# Mutating a nanobody against a toxin-antitoxin repressor from Ferranicluibacter rubi

An aspartate flanked by hydrophobic side chains marked the binding site on the target, the cytotoxic translational repressor of a toxin-antitoxin stability system from Ferranicluibacter rubi. All structures and binding verdicts here came from computation, and none from experiment.

Target sequence (possibly a single domain): MKRVAYSKQAESYLKRVQPRRRKAIVEKIEAYARGESVDAKPLKGGAMVRIRIGGDRAIVDSLTALVIVVKVGPRGDVYKE

Starting nanobody, numbered sequentially rather than by an antibody scheme: QVQLVESGGRLVQTGGSLRLSCAASGDTSNIHAMGWFRQAPGKEREFVAAIILDNDSTYYADSVAGRFTISRDNAKNTVALQMNSLKPEDTAIYYCAALSVDSSGRGKYYWGQGTQVTVSS

The predicted pose of the binder on its target:
Amino acid sequence: MKRVAYSKQAESYLKRVQPRRRKAIVEKIEAYARGESVDAKPLKGGAMVRIRIGGDRAIVDSLTALVIVVKVGPRGDVYKE
Amino acid sequence: QVQLVESGGRLVQTGGSLRLSCAASGDTSNIHAMGWFRQAPGKEREFVAAIILDNDSTYYADSVAGRFTISRDNAKNTVALQMNSLKPEDTAIYYCAALSVDSSGRGKYYWGQGTQVTVSS
């Protein structure tokens, strides 16, 4: 299982969203870190994956032992590709 | 582009200490995390430690927790790995790594050339 690390932007967003959305985001990212199937799309350039969590998106990387959540937010605020 | 330069690897005795340094140069404005990996002969590259640059959170492999400390050195985008209580199994080439993510969400890993750490019994 890979460890999950959050950027400052991701931490701030998670603190201010509704608890139900926060729980859904965290659960999905942790499932990804365990290697479980999630709604995820590799981004062009190869190092990043976008995970869809309802109306939210997370951009994560996957170092050998870490999943770094670089950015999370609603659809319109998170760049893809 | 980002260039990473490691320094500090050398031969030390069991129980000794060593400090590695890694400086990032070039287009460093988008670096989100820096860290250290290592590779011993005949083994896969393994994670050692990482620091998230916007909040200074640190993460360690279980095999080094309590003995190694990652920190920012004297300048932004420079990191150090303080290695204490060294053991022969810490012998490896240590690589600095950086994760850069641009404004379009494209991420790229950058790797240094590595610095050899050898721990004698």

In the starting model, the binder's CDR2 met target A5 through K8 and E11, its framework covered target L63 through L66, and CDR3 lay over the aspartate, target D61, and nearby M48, I68 and V70. Each variant was built on, and compared with, the current lead, initially this nanobody. Mutations always refer to the binder.

## 1. I52V/Y59I/V101L

In CDR2, I52 rested on target A5 and I68, and Y59 on target A5 and L66. V101 in CDR3 contacted target M48 and V70. The variant was predicted to be tolerated, with no real gain, and was not kept. Valine moved to target S7, isoleucine added target R3 and leucine added target K71, suggesting some latitude among nonpolar side chains.

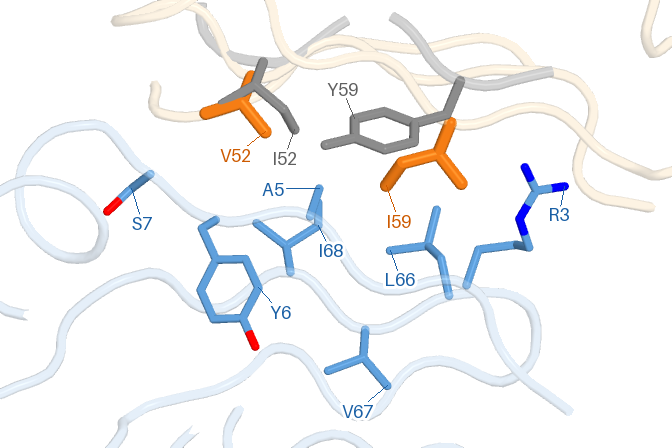
Y59I and I52V near target R3, A5, S7, L66 and I68, with old side chains gray, new ones orange and target residues blue. Throughout, dashed lines are the polar contacts of just the one model drawn; the description keeps to bonds found in a majority of the models.

## 2. R106H/K108Q/Y109W

Within CDR3, R106 grazed target K44 and M48, and K108 grazed target A47. Y109 contacted target A47, D61 and L63, hydrogen-bonding to D61. These mutations were expected to enhance affinity and became the current lead. Tryptophan kept the hydrogen bond and exchanged target A47 for I68, histidine settled against target K44, and glutamine remained peripheral. The larger ring may have covered the hydrophobic strand better, although removing positive charge near target K44 could also have helped.

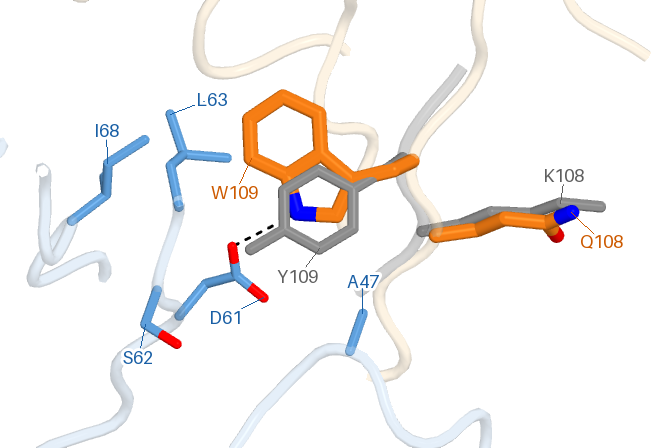
Y109W and K108Q beside target A47, D61, L63 and I68.

## 3. Y59H/D102R/G107D

Y59 lay on target A5 and L66. In CDR3, D102 skimmed target Y79, and G107 the target loop from K44 to M48. Predicted affinity was essentially unchanged, so the current lead stayed. Histidine retained only target A5, and arginine found no stable partner. Aspartate hydrogen-bonded to the backbone of target A47 and M48, a gain perhaps offset by the like charge of nearby target D61.

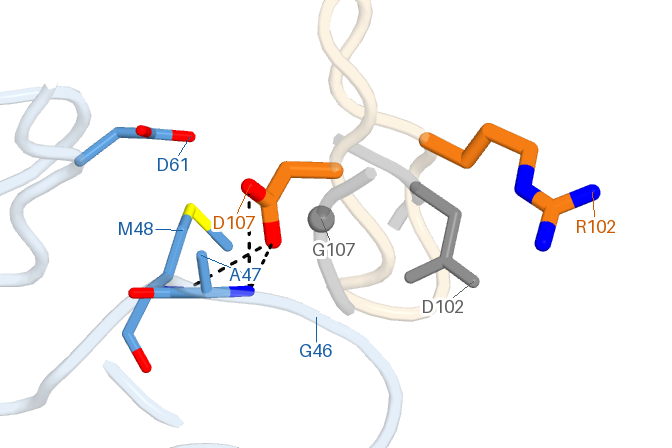
G107D and D102R with target G46, A47, M48 and D61.

## 4. D54N/L99E/G105N

D54 in CDR2 contacted target S7 and K8 and hydrogen-bonded to the K8 backbone. In CDR3, L99 covered target M48, D61 and I68, while G105 brushed target L43, M48 and Y79. The combination was predicted to be severely damaging. No reliable binding mode emerged, leaving the cause unresolved.

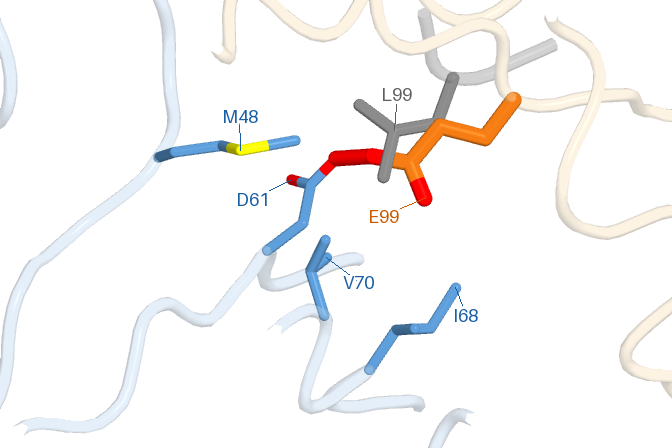
L99E among target M48, D61, I68 and V70.

## 5. N55W/S104V/G105V

N55 in CDR2 hydrogen-bonded to the backbone of target Y6, while S104 and G105 lay loosely by target Y79. A large reduction in affinity was expected, and the binder could not be placed with confidence. Replacing glycine with branched valine may have restricted CDR3, or tryptophan may have been too bulky for the asparagine's place.

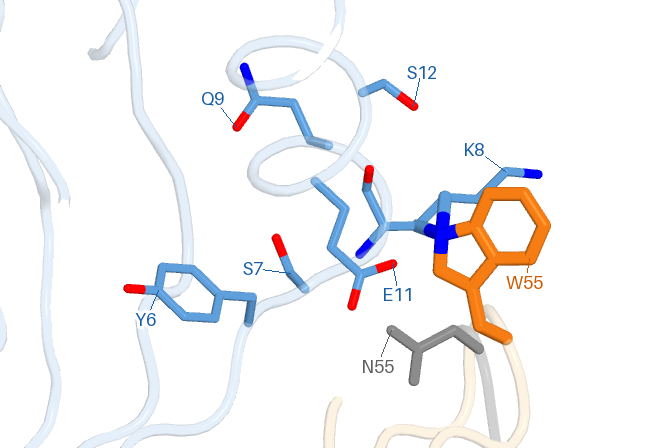
N55W alongside target Y6, S7, K8 and E11.

## 6. H32F/A33L/D54Q/V101Y

In CDR1, H32 rested on target V70 and A33 just reached target I68. D54 met target S7 and K8, and V101 met target M48 and V70. This set was expected to reduce affinity. Every side chain grew, so crowding was plausible, but no dependable complex was obtained to check it.

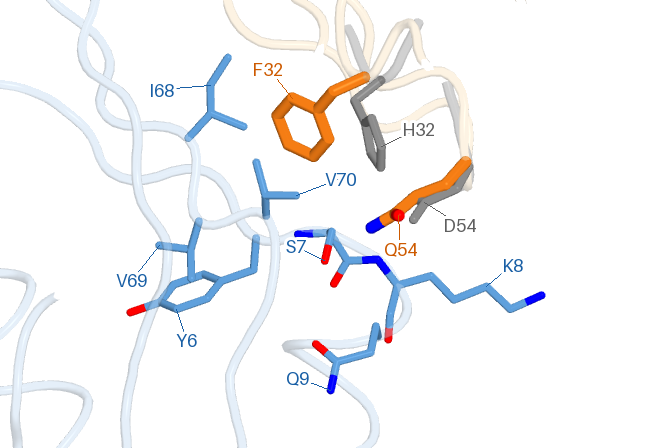
D54Q and H32F, overlaid on the earlier design's pose, near target S7, K8, I68 and V70.

## 7. A33D/I52L/N55S/V101T

A33 and I52 bordered target I68, N55 bonded to the target Y6 backbone, and V101 sat on target M48 and V70. The prediction was strongly damaging, with no credible docking. Aspartate and threonine brought polarity toward a hydrophobic surface, one possible explanation among several.

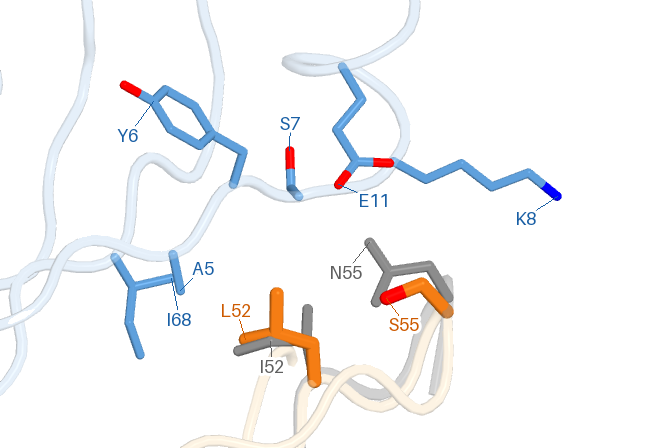
I52L and N55S near target A5, Y6, E11 and I68.

## 8. A33W/L99D/S104V

A33 made slight contact with target I68, and S104 with target Y79, while L99 covered target M48, D61 and I68. The mutations were predicted to be tolerated, without displacing the current lead. Tryptophan covered target D61, L63 and I68 and hydrogen-bonded to D61. Aspartate kept target M48 but approached the like-charged D61, and valine had no lasting contact. The ring may have compensated for the lost leucine, so neither bulk at binder position 33 nor an acid at 99 was excluded outright.

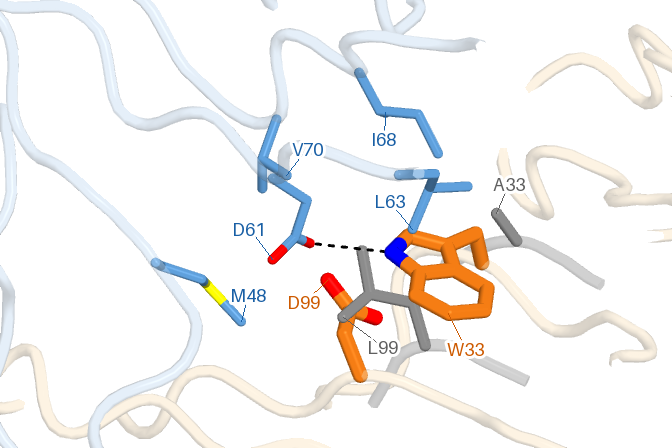
L99D and A33W with target M48, D61, L63 and I68.

## 9. N55S/G107Y

N55 held the target Y6 backbone, and G107 skirted target K44 through M48. Affinity was expected to fall sharply, and the model gave no trustworthy pose. Every N55 replacement had accompanied a large predicted loss, hinting that asparagine mattered in this lead, though the bulky tyrosine might equally have been responsible.

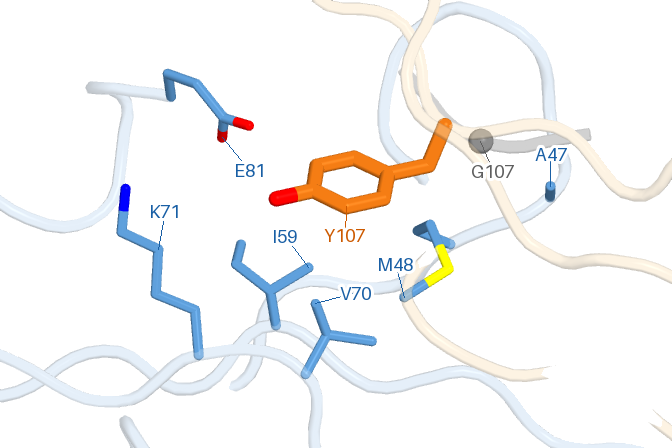
G107Y near target A47, M48, I59 and V70.

## 10. H32I/D54S/S104G/H106P

H32 contacted target V70, D54 target S7 and K8, and H106 target K44, while S104 grazed target Y79. The variant was predicted to be highly advantageous and became the current lead.

The binder shifted, placing proline against target L43, I59 and Y79. Isoleucine stayed on target V70, while serine and glycine made only light contacts. Binder V101 traded target M48 for K71. Binder N55 lost its bond to target Y6, and binder D62 its salt bridge to target R3. Flexible glycine and rigid proline may together have shaped CDR3 to fit the hydrophobic patch, though no mutation was tested alone.

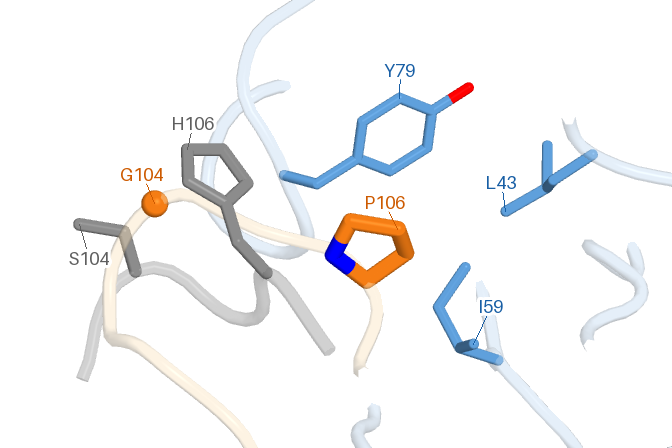
H106P and S104G by target L43, I59 and Y79, with the old binder overlaid on the new pose.

## 11. S103H/G104P

In CDR3, S103 made a backbone hydrogen bond with target K71, and G104 lay lightly against target K71, Y79 and K80. The pair was expected to reduce affinity greatly, and no convincing complex formed in the model. Proline lacks an amide hydrogen and cannot adopt many of glycine's conformations, so it may have distorted the loop.

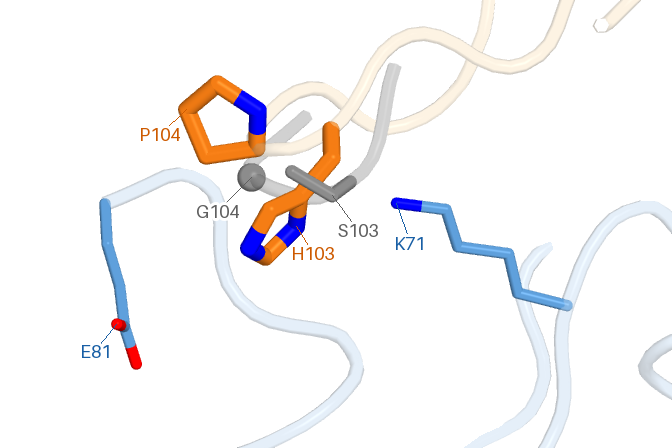
G104P and S103H near target K71 and E81.

## 12. I32V/L99Y/P106S

I32 covered target V70, L99 target M48 and I68, and P106 target L43, I59 and Y79. These mutations were predicted to be very damaging. The binding mode became uncertain, but serine would be expected to offer less hydrophobic surface and rigidity than proline.

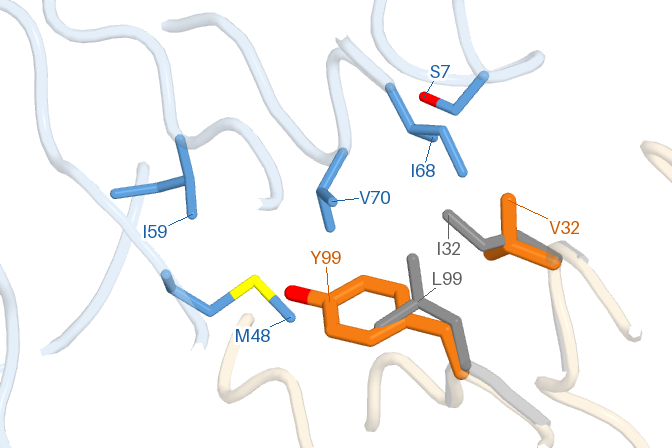
L99Y and I32V, overlaid on the earlier design's pose, with target M48, I59, I68 and V70.

## 13. S54Y/S103R

S54 only brushed target Y6 and K8, and S103 made its backbone bond with target K71. An enhancement of affinity was expected, and this variant became the current lead. Tyrosine lay against target S7, K8 and E11 and hydrogen-bonded to E11, whereas arginine had no persistent contact. Tyrosine was thus the likelier contributor, its ring covering the start of the helix and its hydroxyl suiting the carboxylate.

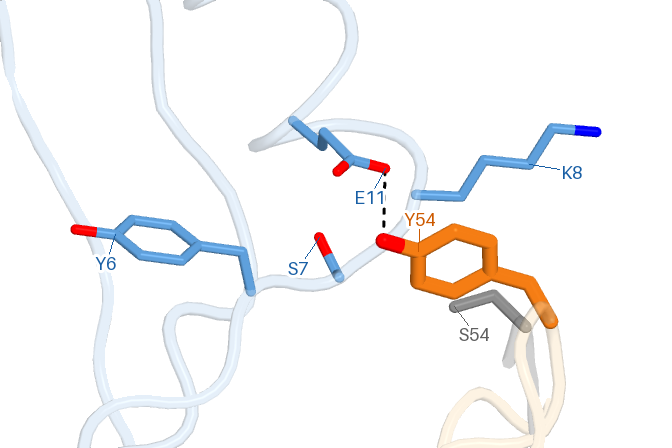
S54Y against target Y6, S7, K8 and E11.

## 14. Y59T/G104Y

Y59 spanned target R3, A5 and L66, and G104 formed a backbone-to-backbone hydrogen bond with target K80. The change was predicted to be heavily damaging. Threonine retained only target L66, and the new tyrosine merely skimmed target K71, Y79 and K80, without the bond. Since earlier Y59 replacements had been tolerated, losing glycine was the stronger suspect.

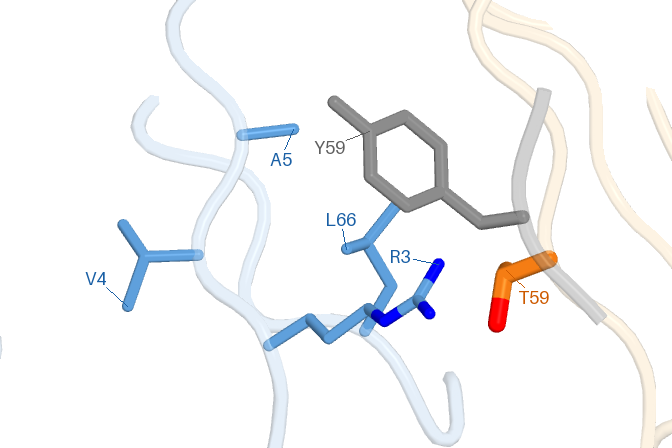
Y59T over target R3, V4, A5 and L66.

## 15. G105W/P106R

G105 made a backbone hydrogen bond with target K71, beside P106 on target L43, I59 and Y79. Together the mutations were expected to reduce affinity substantially. Tryptophan leaned on target K71 without the bond, and arginine found no settled contact. The loop had apparently lost both a polar and a hydrophobic anchor.

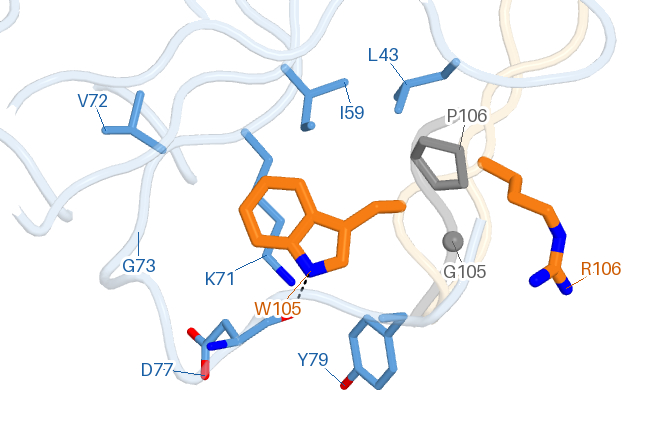
G105W and P106R near target L43, I59, K71 and Y79.

## 16. I32V/Y54D/P106R

I32 sat on target V70, Y54 on target S7, K8 and E11, and P106 on target L43, I59 and Y79. The predicted damage was large. The binder shifted, valine only grazed target V70, and arginine strayed toward target K44 and M48. Binder D54 and N55 recovered their original bonds to the target backbone, which apparently could not replace the lost hydrophobic and aromatic contacts.

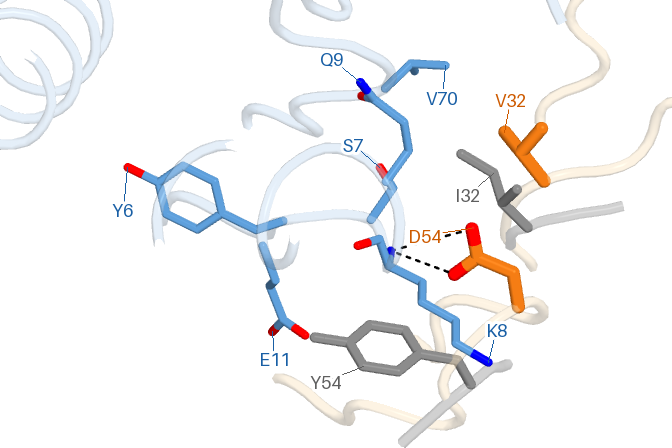
Y54D and I32V with target S7, K8, E11 and V70.

## 17. I52Y/G104S

I52 lay between target A5 and I68, and G104 bonded to the target K80 backbone. Much weaker affinity was expected, with no well-defined pose. Tyrosine may have overfilled its space, or even a small side chain at binder position 104 may have disturbed the turn that formed with P106.

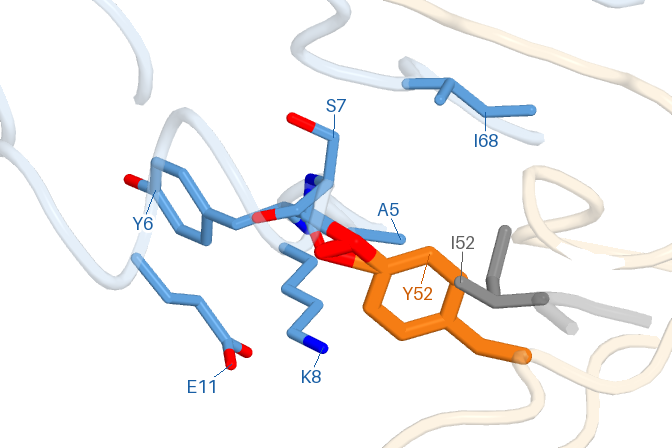
I52Y near target A5, Y6, S7 and I68.

## 18. Y54G/Y59F/G104M/P106T

Y54 contacted target S7, K8 and E11, and Y59 target R3, A5 and L66. G104 bonded to target K80, and P106 covered target L43, I59 and Y79. The variant was predicted to be severely damaging. In a shifted pose, phenylalanine kept target A5 and L66, but glycine, methionine and threonine made little or no contact. Losing several anchors at once probably accounted for the decline.

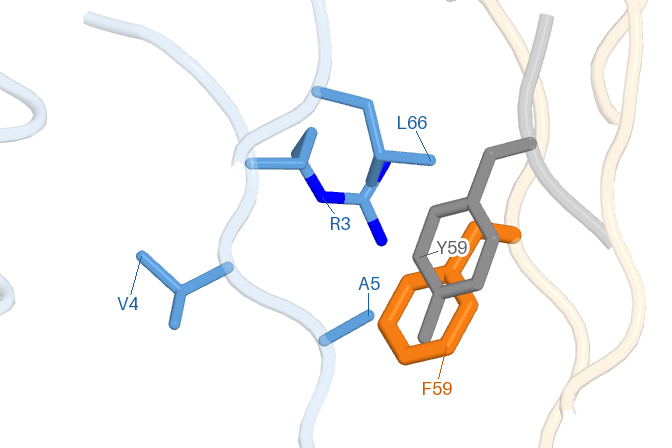
Y59F over target R3, V4, A5 and L66.

## Final design and preferences of the target

Variant 13 was the best design, carrying H32I/D54Y/S103R/S104G/R106P/K108Q/Y109W relative to the start. It was expected to enhance affinity greatly over the starting nanobody, although its modelled interface was only moderately confident.

Final sequence: QVQLVESGGRLVQTGGSLRLSCAASGDTSNIIAMGWFRQAPGKEREFVAAIILYNDSTYYADSVAGRFTISRDNAKNTVALQMNSLKPEDTAIYYCAALSVDRGGPGQWYWGQGTQVTVSS

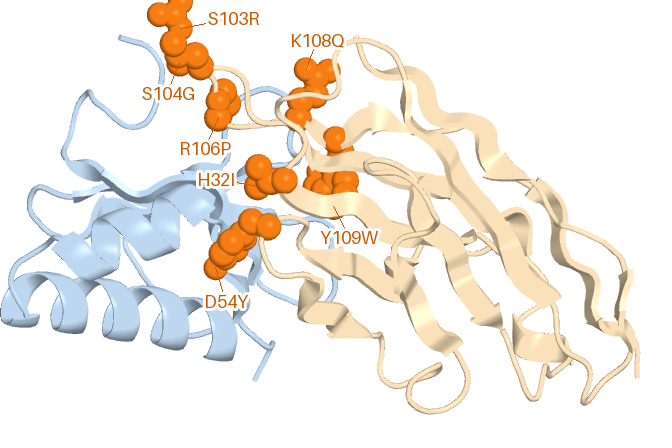
The whole final complex, with the target pale blue, the binder pale orange and side chains that differ from the start as orange spheres.

The predictions favored broad hydrophobic coverage. Aliphatic binder residues I32, I52, L99 and V101 covered target A5, M48, I68 and V70, while aromatic F37, F47, Y59, W109 and W111 surrounded target L63 through L66. At the helix, the preferred residue was binder Y54, combining a ring with a hydrogen bond to target E11.

In CDR3, the predictions favored glycine at 104 and 105, with backbone bonds to target K80 and K71, followed by proline at 106 against target L43, I59 and Y79. Once this turn had formed, every variant that altered it was predicted to be strongly damaging, although each carried more than one mutation. A hydrogen bond to the conspicuous target D61 appeared dispensable: the final design lacked it, and binder W109 regained it in several weaker variants. The changes to avoid, on these predictions, were side chains at the two glycines, polar or charged replacements for the proline and, less certainly, loss of Y54 or replacement of N55.